User: The target is a phytoene/squalene synthase family protein from Hyphomonadaceae.

Target sequence: MVSMTHSSTPPTPEIWLNIDRRLRTGDEDRWLSSRYAQSEARNDLIALYAFCWELARVRLIVTEPTLGAIRFQWWRDALTELEEGRPPRAHDVVSVVAVMLDRSTLNTADLMSIVDGYETAFEQKDRALEPEAAIAGFASRIVAPSVDLGADIEKLAHEFAAARRGEAVASPAPIVRLPTAVLPALAHFRLRKLYAREVSPRPLSKRLSVLRAVLSGKV

Starting minibinder: MRKLTPKEFKDLYDVVSYYIDALHLKDQEAYFYKLEQIGEDDKYIYFRLYYKTSKGEKKYVDFRIPRR

Folding the sequences together gives this model.
């Protein structure tokens, strides 16, 4: 029996397709690596990344600080409501996040730390403060909760983020092997090498680069 | 835009959150991008909240909050 509206109605397949489409447009790089996850893990990655994209795009669309502060607080309140067992807010991203939280090792505190990082980066107008390492770690836990990646992931996450912003990277990390199980969460880190050569890589080049990472196990 | 007291910010948050929720029920890809104070008198602060629909149309809503 399907649950009552507002309290436990699962997201429809159409909602998942719309979230997937929005993520492809908003963050094609993470979307690309997620294509290699099994269906439940892929949806959990999509939920995490769609949540992150909603926070990241505040700096792109909001023109003054008060509206930004309201938007970040809105997300905090949405997460608090989920923590309290209340129905998800009427927002497709909140509804898919609720599903991901029910079946992954992530919790609302993990997502609060992402909100905090994006808000800090927004307030200070400094994208280097965006929570890239945390997102990579959470994504890895979704696809491979028993795998310990160590400290090198933080360096790769920051290098990837800087490279796709077009920034020069001091001491770029060499190509490294990652456990096969985490590649659906991290294969897009290979793109740091492509961005180092090209400002606006073509969609085909990005797809081939991520495929190469998945096949070789190297990012 | 003048500095808001904590009570005024809470009132503003409540109104803007209402519009965010209402908009998402109709158009999940729409977003609010600008909040502008458009006036003030001895009782109220007047705002215009701008949004862009999924079809690219730019629109706004006007509202007010009490000064306190």
């Amino acid at each position: 029996m399907v649950s009552m509206t507002h309290s436990s109605t699962p997201p429809t397949p159409e909602i998942w397709l719309n979230i997937d489409r929005r993520l492809r447009t908003g963050d094609e790089d993470r979307w690309l690596s997620s294509r290699y996850a099994q269906s439940e893990a892929r949806n959990d990655l999509i939920a995490l990344y769609a949540f992150c994209w909603e926070l990241a795009r505040v700096r792109l669309i909001v023109t003054e600080p008060t509206l930004g502060a309201i938007r970040f607080q809105w997300w905090r309140d949405a997460l608090t409501e989920l923590e309290e067992g209340r129905p998800p807010r009427a927002h497709d991203v909140v509804s898919v996040v609720a599903v991901m939280l029910d079946r992954s090792t992530l919790n609302t505190a993990d997502l609060m730390s992402i909100v905090d990082g994006y808000e800090t980066a927004f307030e200070q107008k400094d994208r280097a403060l965006e929570p890239e390492a945390a997102i990579a770690g959470f994504a890895s836990r979704i696809v491979a909760p028993s795998v310990d990646l160590g400290a090198d992931i933080e360096k790769l996450a920051h290098e990837f983020a800087a490279a796709r912003r077009g920034e020069a990277v001091a001491s770029p990390a060499p190509i490294v092997r990652l456990p096969t199980a985490v590649l659906p969460a991290l294969a897009h880190f290979r793109l740091r090498k492509l961005y180092a050569r090209e400002v606006s890589p073509r969609p085909l080049s990005k797809r081939l680069s991520v495929l190469r990472a998945v096949l070789s196990g190297k990012v | 835009m003048r500095k808001l007291t904590p009570k005024e910010f809470k009132d503003l948050y409540d109104v803007v959150s209402y519009y965010i929720d209402a908009l998402h029920l109709k158009d999940q890809e729409a977003y609010f991008y600008k909040l502008e104070q458009i006036g003030e008198d001895d009782k109220y602060i007047y705002f215009r909240l701008y949004y862009k629909t999924s079809k690219g149309e730019k629109k706004y809503v006007d509202f007010r909050i009490p000064r306190r």

All structures and outcomes here are computed rather than measured, so real binding may differ.

What does F9→S do in the binder's first helix?

Model: It is predicted to bind worse, so the starting design remains the reference, the best so far. The binder's F9 rests against target I70, and with serine the binder cannot be placed reliably. A small polar side chain probably cannot cover that hydrophobic spot as the ring does.

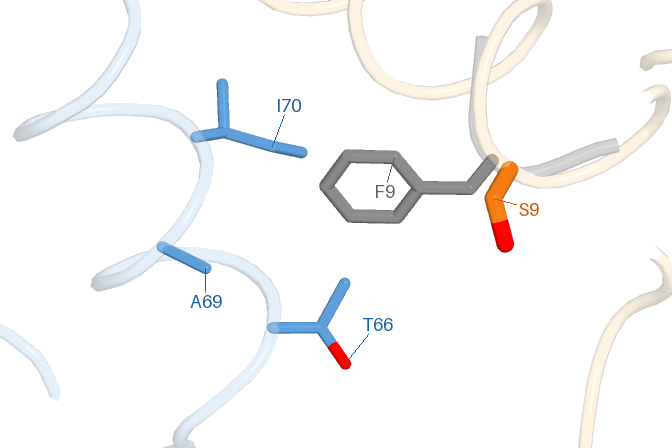
F9→S overlaid on the earlier pose near target T66, A69 and I70, with the old side chain gray, the new one orange and target residues blue. Throughout, dashed lines are the polar contacts of just the one model drawn; some don't hold up in repeat predictions, and the text doesn't count them.

User: What about V16→L with S17→W, further along that helix?

Model: The pair ranks far lower and is dropped. In the reference, V16 sits against target I70 and S17 only grazes target W74. The variant has no trustworthy pose. Both replacements are larger, so crowding is plausible, but either could be responsible.

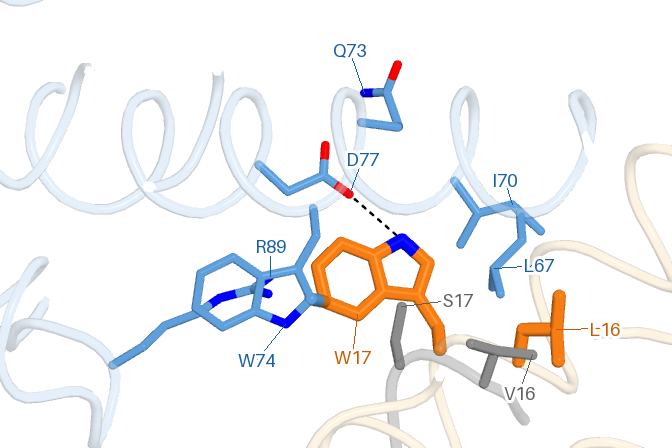
V16→L and S17→W near target I70, Q73 and W74.

User: How does I20→M fare?

Model: Predicted binding is improved, making this the reference. I20 lies against target R71 and W74. Methionine keeps the W74 contact, and the backbone of the binder's F32 gains a hydrogen bond to R71. An unbranched, flexible side chain may let that arginine settle against the binder's first strand.

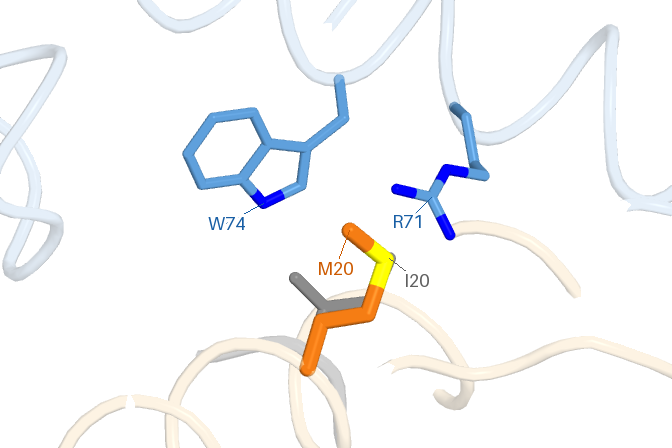
I20→M beside target R71 and W74.

User: What if F9→E, Q28→K and Y33→W come together?

Model: Computed binding goes down, and none is kept. Position 9 loses target A69 and I70, loop position 28 loses target D92, and W33 only skims the target, as Y33 does in the reference. The binder shifts, gaining a salt bridge from its D21 to target R71 but pulling L12 off target I70 and Y13 off target W74. A charge at the hydrophobic position 9 is a likely cost, though this step doesn't isolate it.

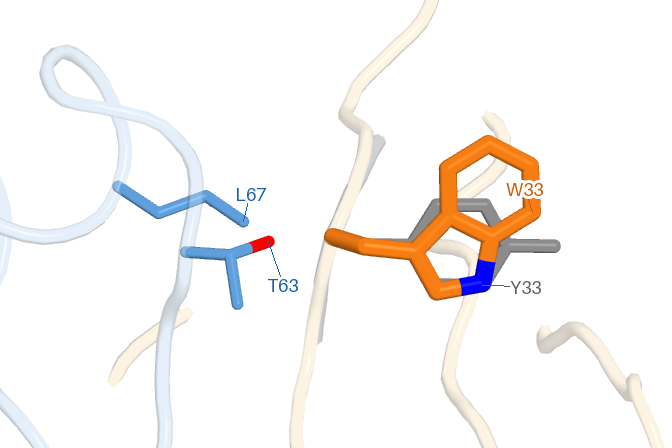
Y33→W near target T63 and L67, with the old binder overlaid on the new pose.

User: And Y31→H, in the first strand?

Model: Predicted binding is essentially unchanged, so the reference keeps tyrosine. Either ring leans on target I61, which suggests that this contact doesn't need tyrosine's full size or its hydroxyl.

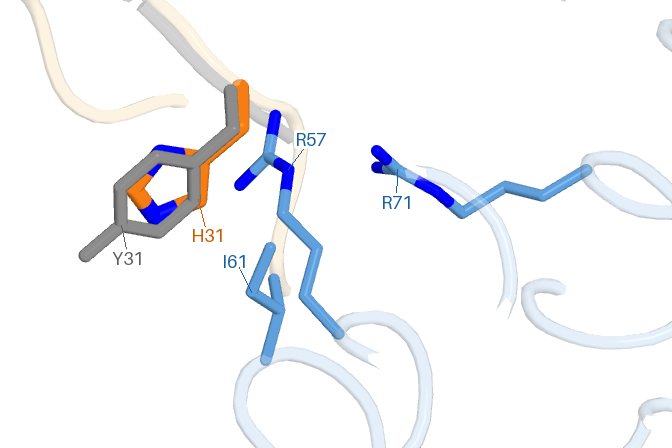
Y31→H near target R57, I61 and R71.

User: Suppose Y31→H is combined with H24→Y and K34→S.

Model: This design ranks higher, and all three mutations enter the reference. Y24 keeps histidine's contact with target H91 and also reaches target W74. H31 stays on target I61, and position 34 remains marginal. The binder's Y13 gains packing against target D77, while its Q28 meets H91 and hydrogen-bonds to the backbone of target A90. The larger ring at 24 is an appealing explanation, but K34→S or the combination may matter too.

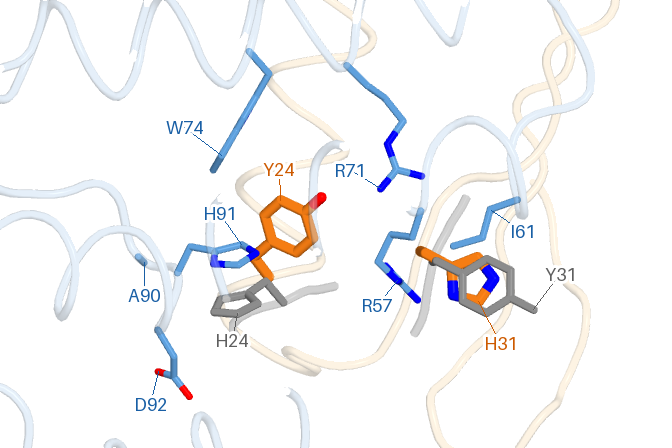
H24→Y and Y31→H with target I61, W74, H91 and D92.

User: What comes of L12→W with L35→V?

Model: Predicted binding is sharply reduced, so both leucines stay. L12 touches target I70, while L35 lies lightly along target E64, T66, L67 and I70. No dependable arrangement emerges for the variant. Tryptophan may be too bulky or valine too short, and the two effects can't be separated.

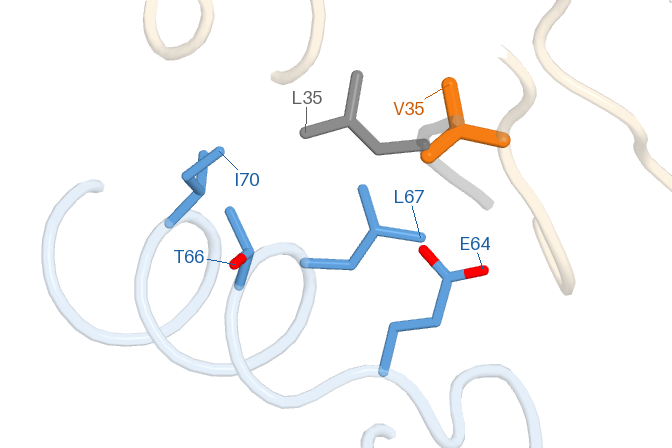
L35→V near target E64, T66, L67 and I70.

User: What does F32→H do?

Model: It is predicted to boost binding and is carried forward. Both residues hydrogen-bond to target R71 through their backbone, so the contacts don't explain the gain.

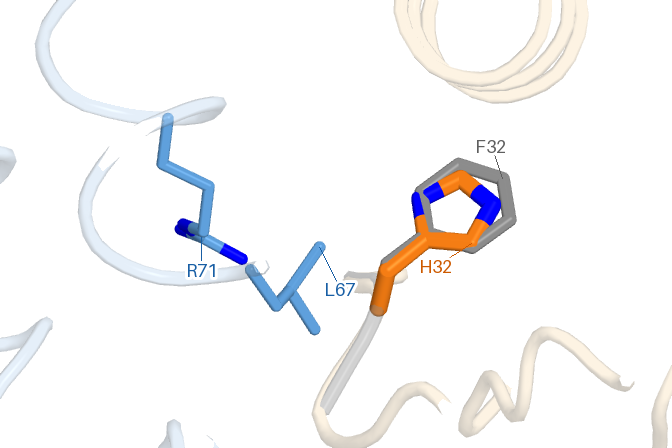
F32→H beside target L67 and R71.

User: How about S17→M together with L35→H?

Model: Computed binding falls steeply, and the reference stands. Both positions actually gain contacts: M17 lies against target I70, Q73 and W74, and H35 hydrogen-bonds to target E64 and touches target T66. However, the binder's Y13 loses its packing against W74. Methionine may be competing for the surface that tyrosine uses, so added contacts can come at a neighbor's expense.

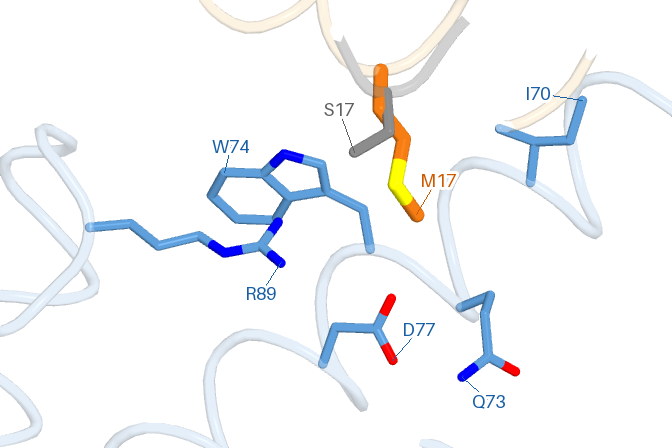
S17→M among target I70, Q73, W74 and D77.

User: Back at position 32, what happens with H32→I?

Model: It ranks much lower, so histidine stays. Isoleucine keeps the backbone bond to target R71 and adds contact with target L67, but the binder's neighboring Y33 loses its backbone hydrogen bonds to target T63. The branched side chain may nudge the strand out of line with that target loop, and such bonds depend on close alignment.

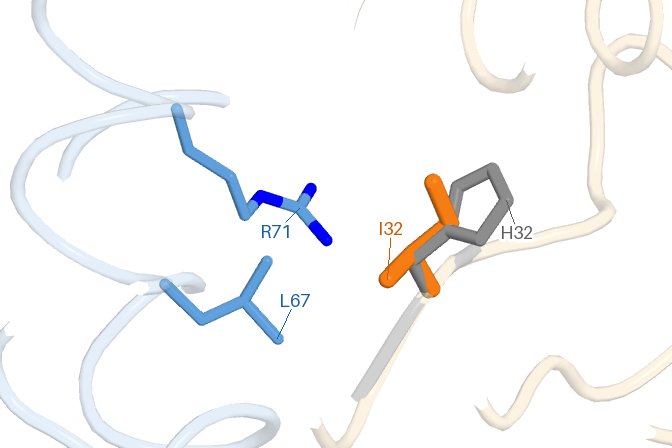
H32→I beside target L67 and R71.

User: What is the effect of F9→M, Y13→F and S17→G in one step?

Model: The trio is predicted to bind far worse and is discarded. Y13 spans target I70, Q73, W74 and D77 and hydrogen-bonds to D77. Phenylalanine, lacking the hydroxyl, ends up at target T66 and I70 as the binder moves. M9 has no stable contact, G17 hardly reaches the target, and the binder's L12 and D21 let go of I70 and W74, respectively. Losing the D77 bond may free the helix to slide, and glycine may also destabilize it.

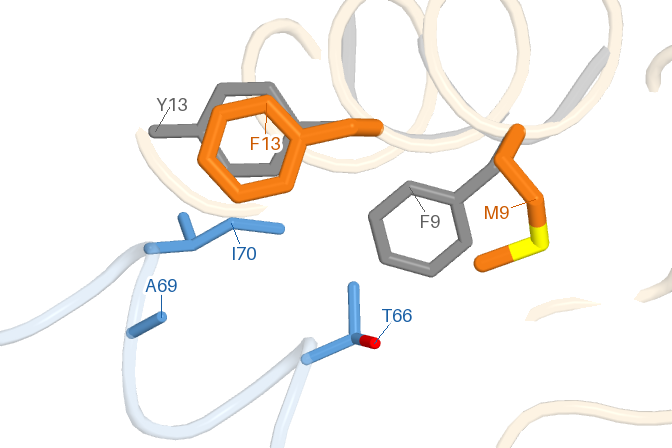
Y13→F and F9→M near target T66, A69 and I70, with the old binder overlaid on the new pose.

User: And E29→Q, in the loop after the helix?

Model: Predicted binding is reduced, so E29 is retained. Glutamate only brushes target N18, and glutamine has no lasting contact, which explains little. The negative charge may suit the nearby target arginines, since E29 forms a salt bridge with R21 in the starting design.

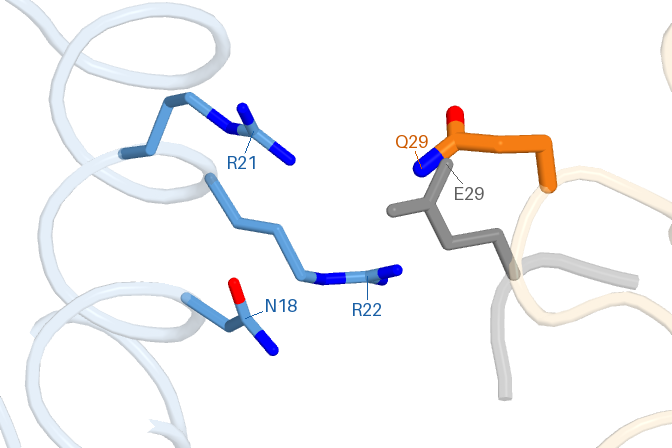
E29→Q near target N18, R21 and R22.

User: What does Y13→M do by itself?

Model: It is predicted to diminish binding greatly, and tyrosine stays. Methionine still covers target I70, Q73 and W74 but loses both packing and the hydrogen bond at target D77. The bond from the binder's D21 to W74 also disappears. Hydrophobic bulk alone seems insufficient here, where tyrosine supplies both a rigid ring and a polar tip.

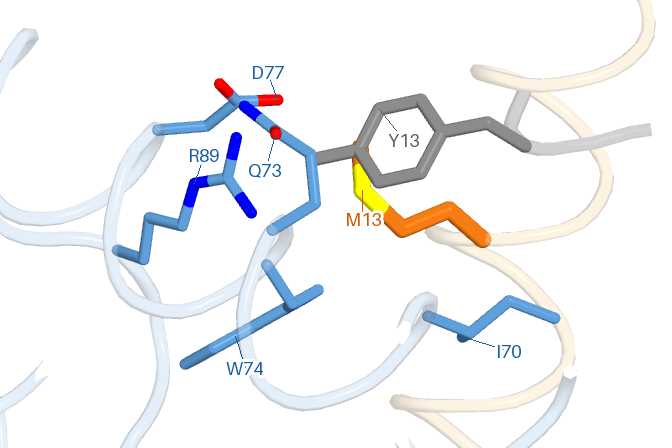
Y13→M among target I70, Q73, W74 and D77.

User: How do E29→F, H31→L and L35→D fare together?

Model: They rank far below the reference and are not kept. The binder has no reliable placement, so its new contacts are unknown. The mutations remove the charge at 29, take a ring away from target I61, and put a carboxylate near the target's acidic E64 and hydrophobic L67 and I70. Any of these could contribute.

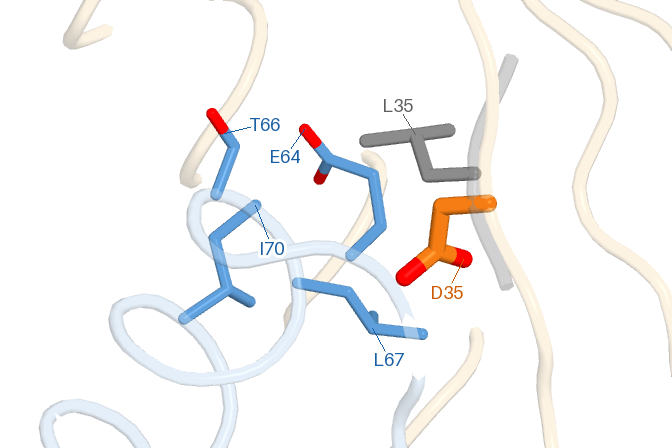
L35→D overlaid on the earlier pose near target E64, T66, L67 and I70.

User: What about L12→N with Y24→M?

Model: Computed binding goes down by a wide margin, leaving the reference in place. N12 loses leucine's contact with target I70. M24 keeps target W74 and H91 and adds target R71 and W75, but the binder shifts, and its Y13 loses target Q73, W74 and the bond to D77. A polar residue at 12 plausibly loosens the cluster around I70, although M24 could also drive the movement.

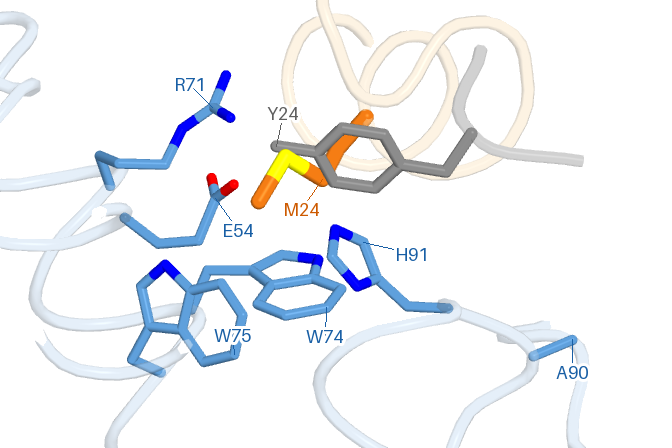
Y24→M near target R71, W74, W75 and H91.

User: What happens with M1→W, at the binder's N-terminus?

Model: It ranks about the same, and methionine remains. Both side chains rest on target T66, so the larger ring appears to add nothing at this edge of the interface.

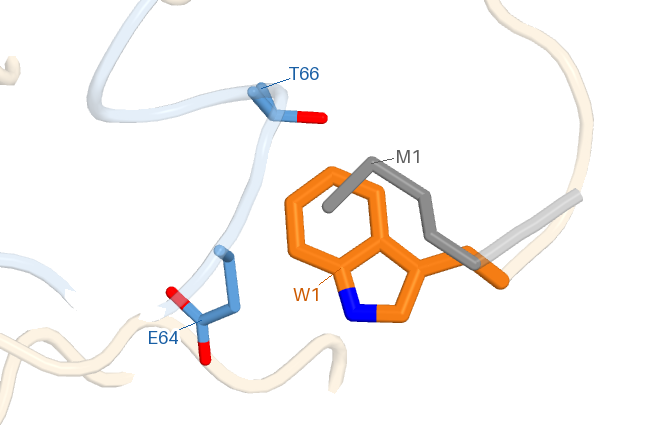
M1→W beside target E64 and T66.

User: And Y19→H with D21→N?

Model: Computed binding goes up, and both join the reference. Neither residue at 19 makes a consistent target contact, and N21 hydrogen-bonds to target W74 just as D21 does. The new feature is a hydrogen bond from the binder's Y24 to the backbone of target D92. Removing a negative charge or subtly adjusting the helix might help, but neither mutation can be credited alone.

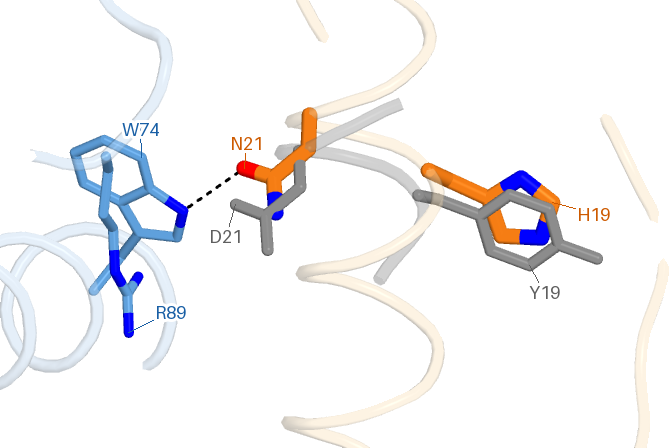
D21→N and Y19→H with target W74 and R89.

User: Which design is best overall, and what does this target want from a binder?

Model: The current reference is best, ranking far above the start with a confidently predicted interface. It carries Y19→H, I20→M, D21→N, H24→Y, Y31→H, F32→H and K34→S.

Final sequence: MRKLTPKEFKDLYDVVSYHMNALYLKDQEAHHYSLEQIGEDDKYIYFRLYYKTSKGEKKYVDFRIPRR

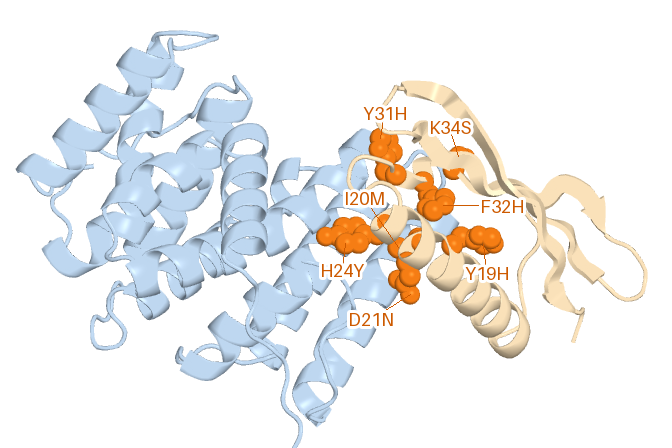
The final complex, with the target pale blue, the binder pale orange and side chains that differ from the start as orange spheres.

The predictions favor a binder helix that surrounds target I70 with hydrophobic side chains, here F9, L12 and V16. Beside them they favor tyrosine at 13, which covers target I70, Q73 and W74 and hydrogen-bonds to D77. Further along, a flexible M20 lies against target R71 and W74, a polar N21 bonds to W74, and an aromatic Y24 reaches target H91 and D92.

In the binder's loop, Q28 hydrogen-bonds to target N18 and D92, and an acid is preferred at 29, which ends up in a salt bridge with target R22. Along the first strand, the predictions favor histidine at 32 and an undisturbed backbone pairing between Y33 and target T63, with either histidine or tyrosine at 31 against target I61. The second strand's L49 covers target L67.

They disfavor serine at 9, methionine at 13, glutamine at 29 and isoleucine at 32. Every design that replaces L12, V16, S17 or L35 also ranks far lower, though those mutations appear only in combinations. New contacts tend not to improve predicted binding when they come with a loss of Y13's packing or of the strand's hydrogen bonds to the target.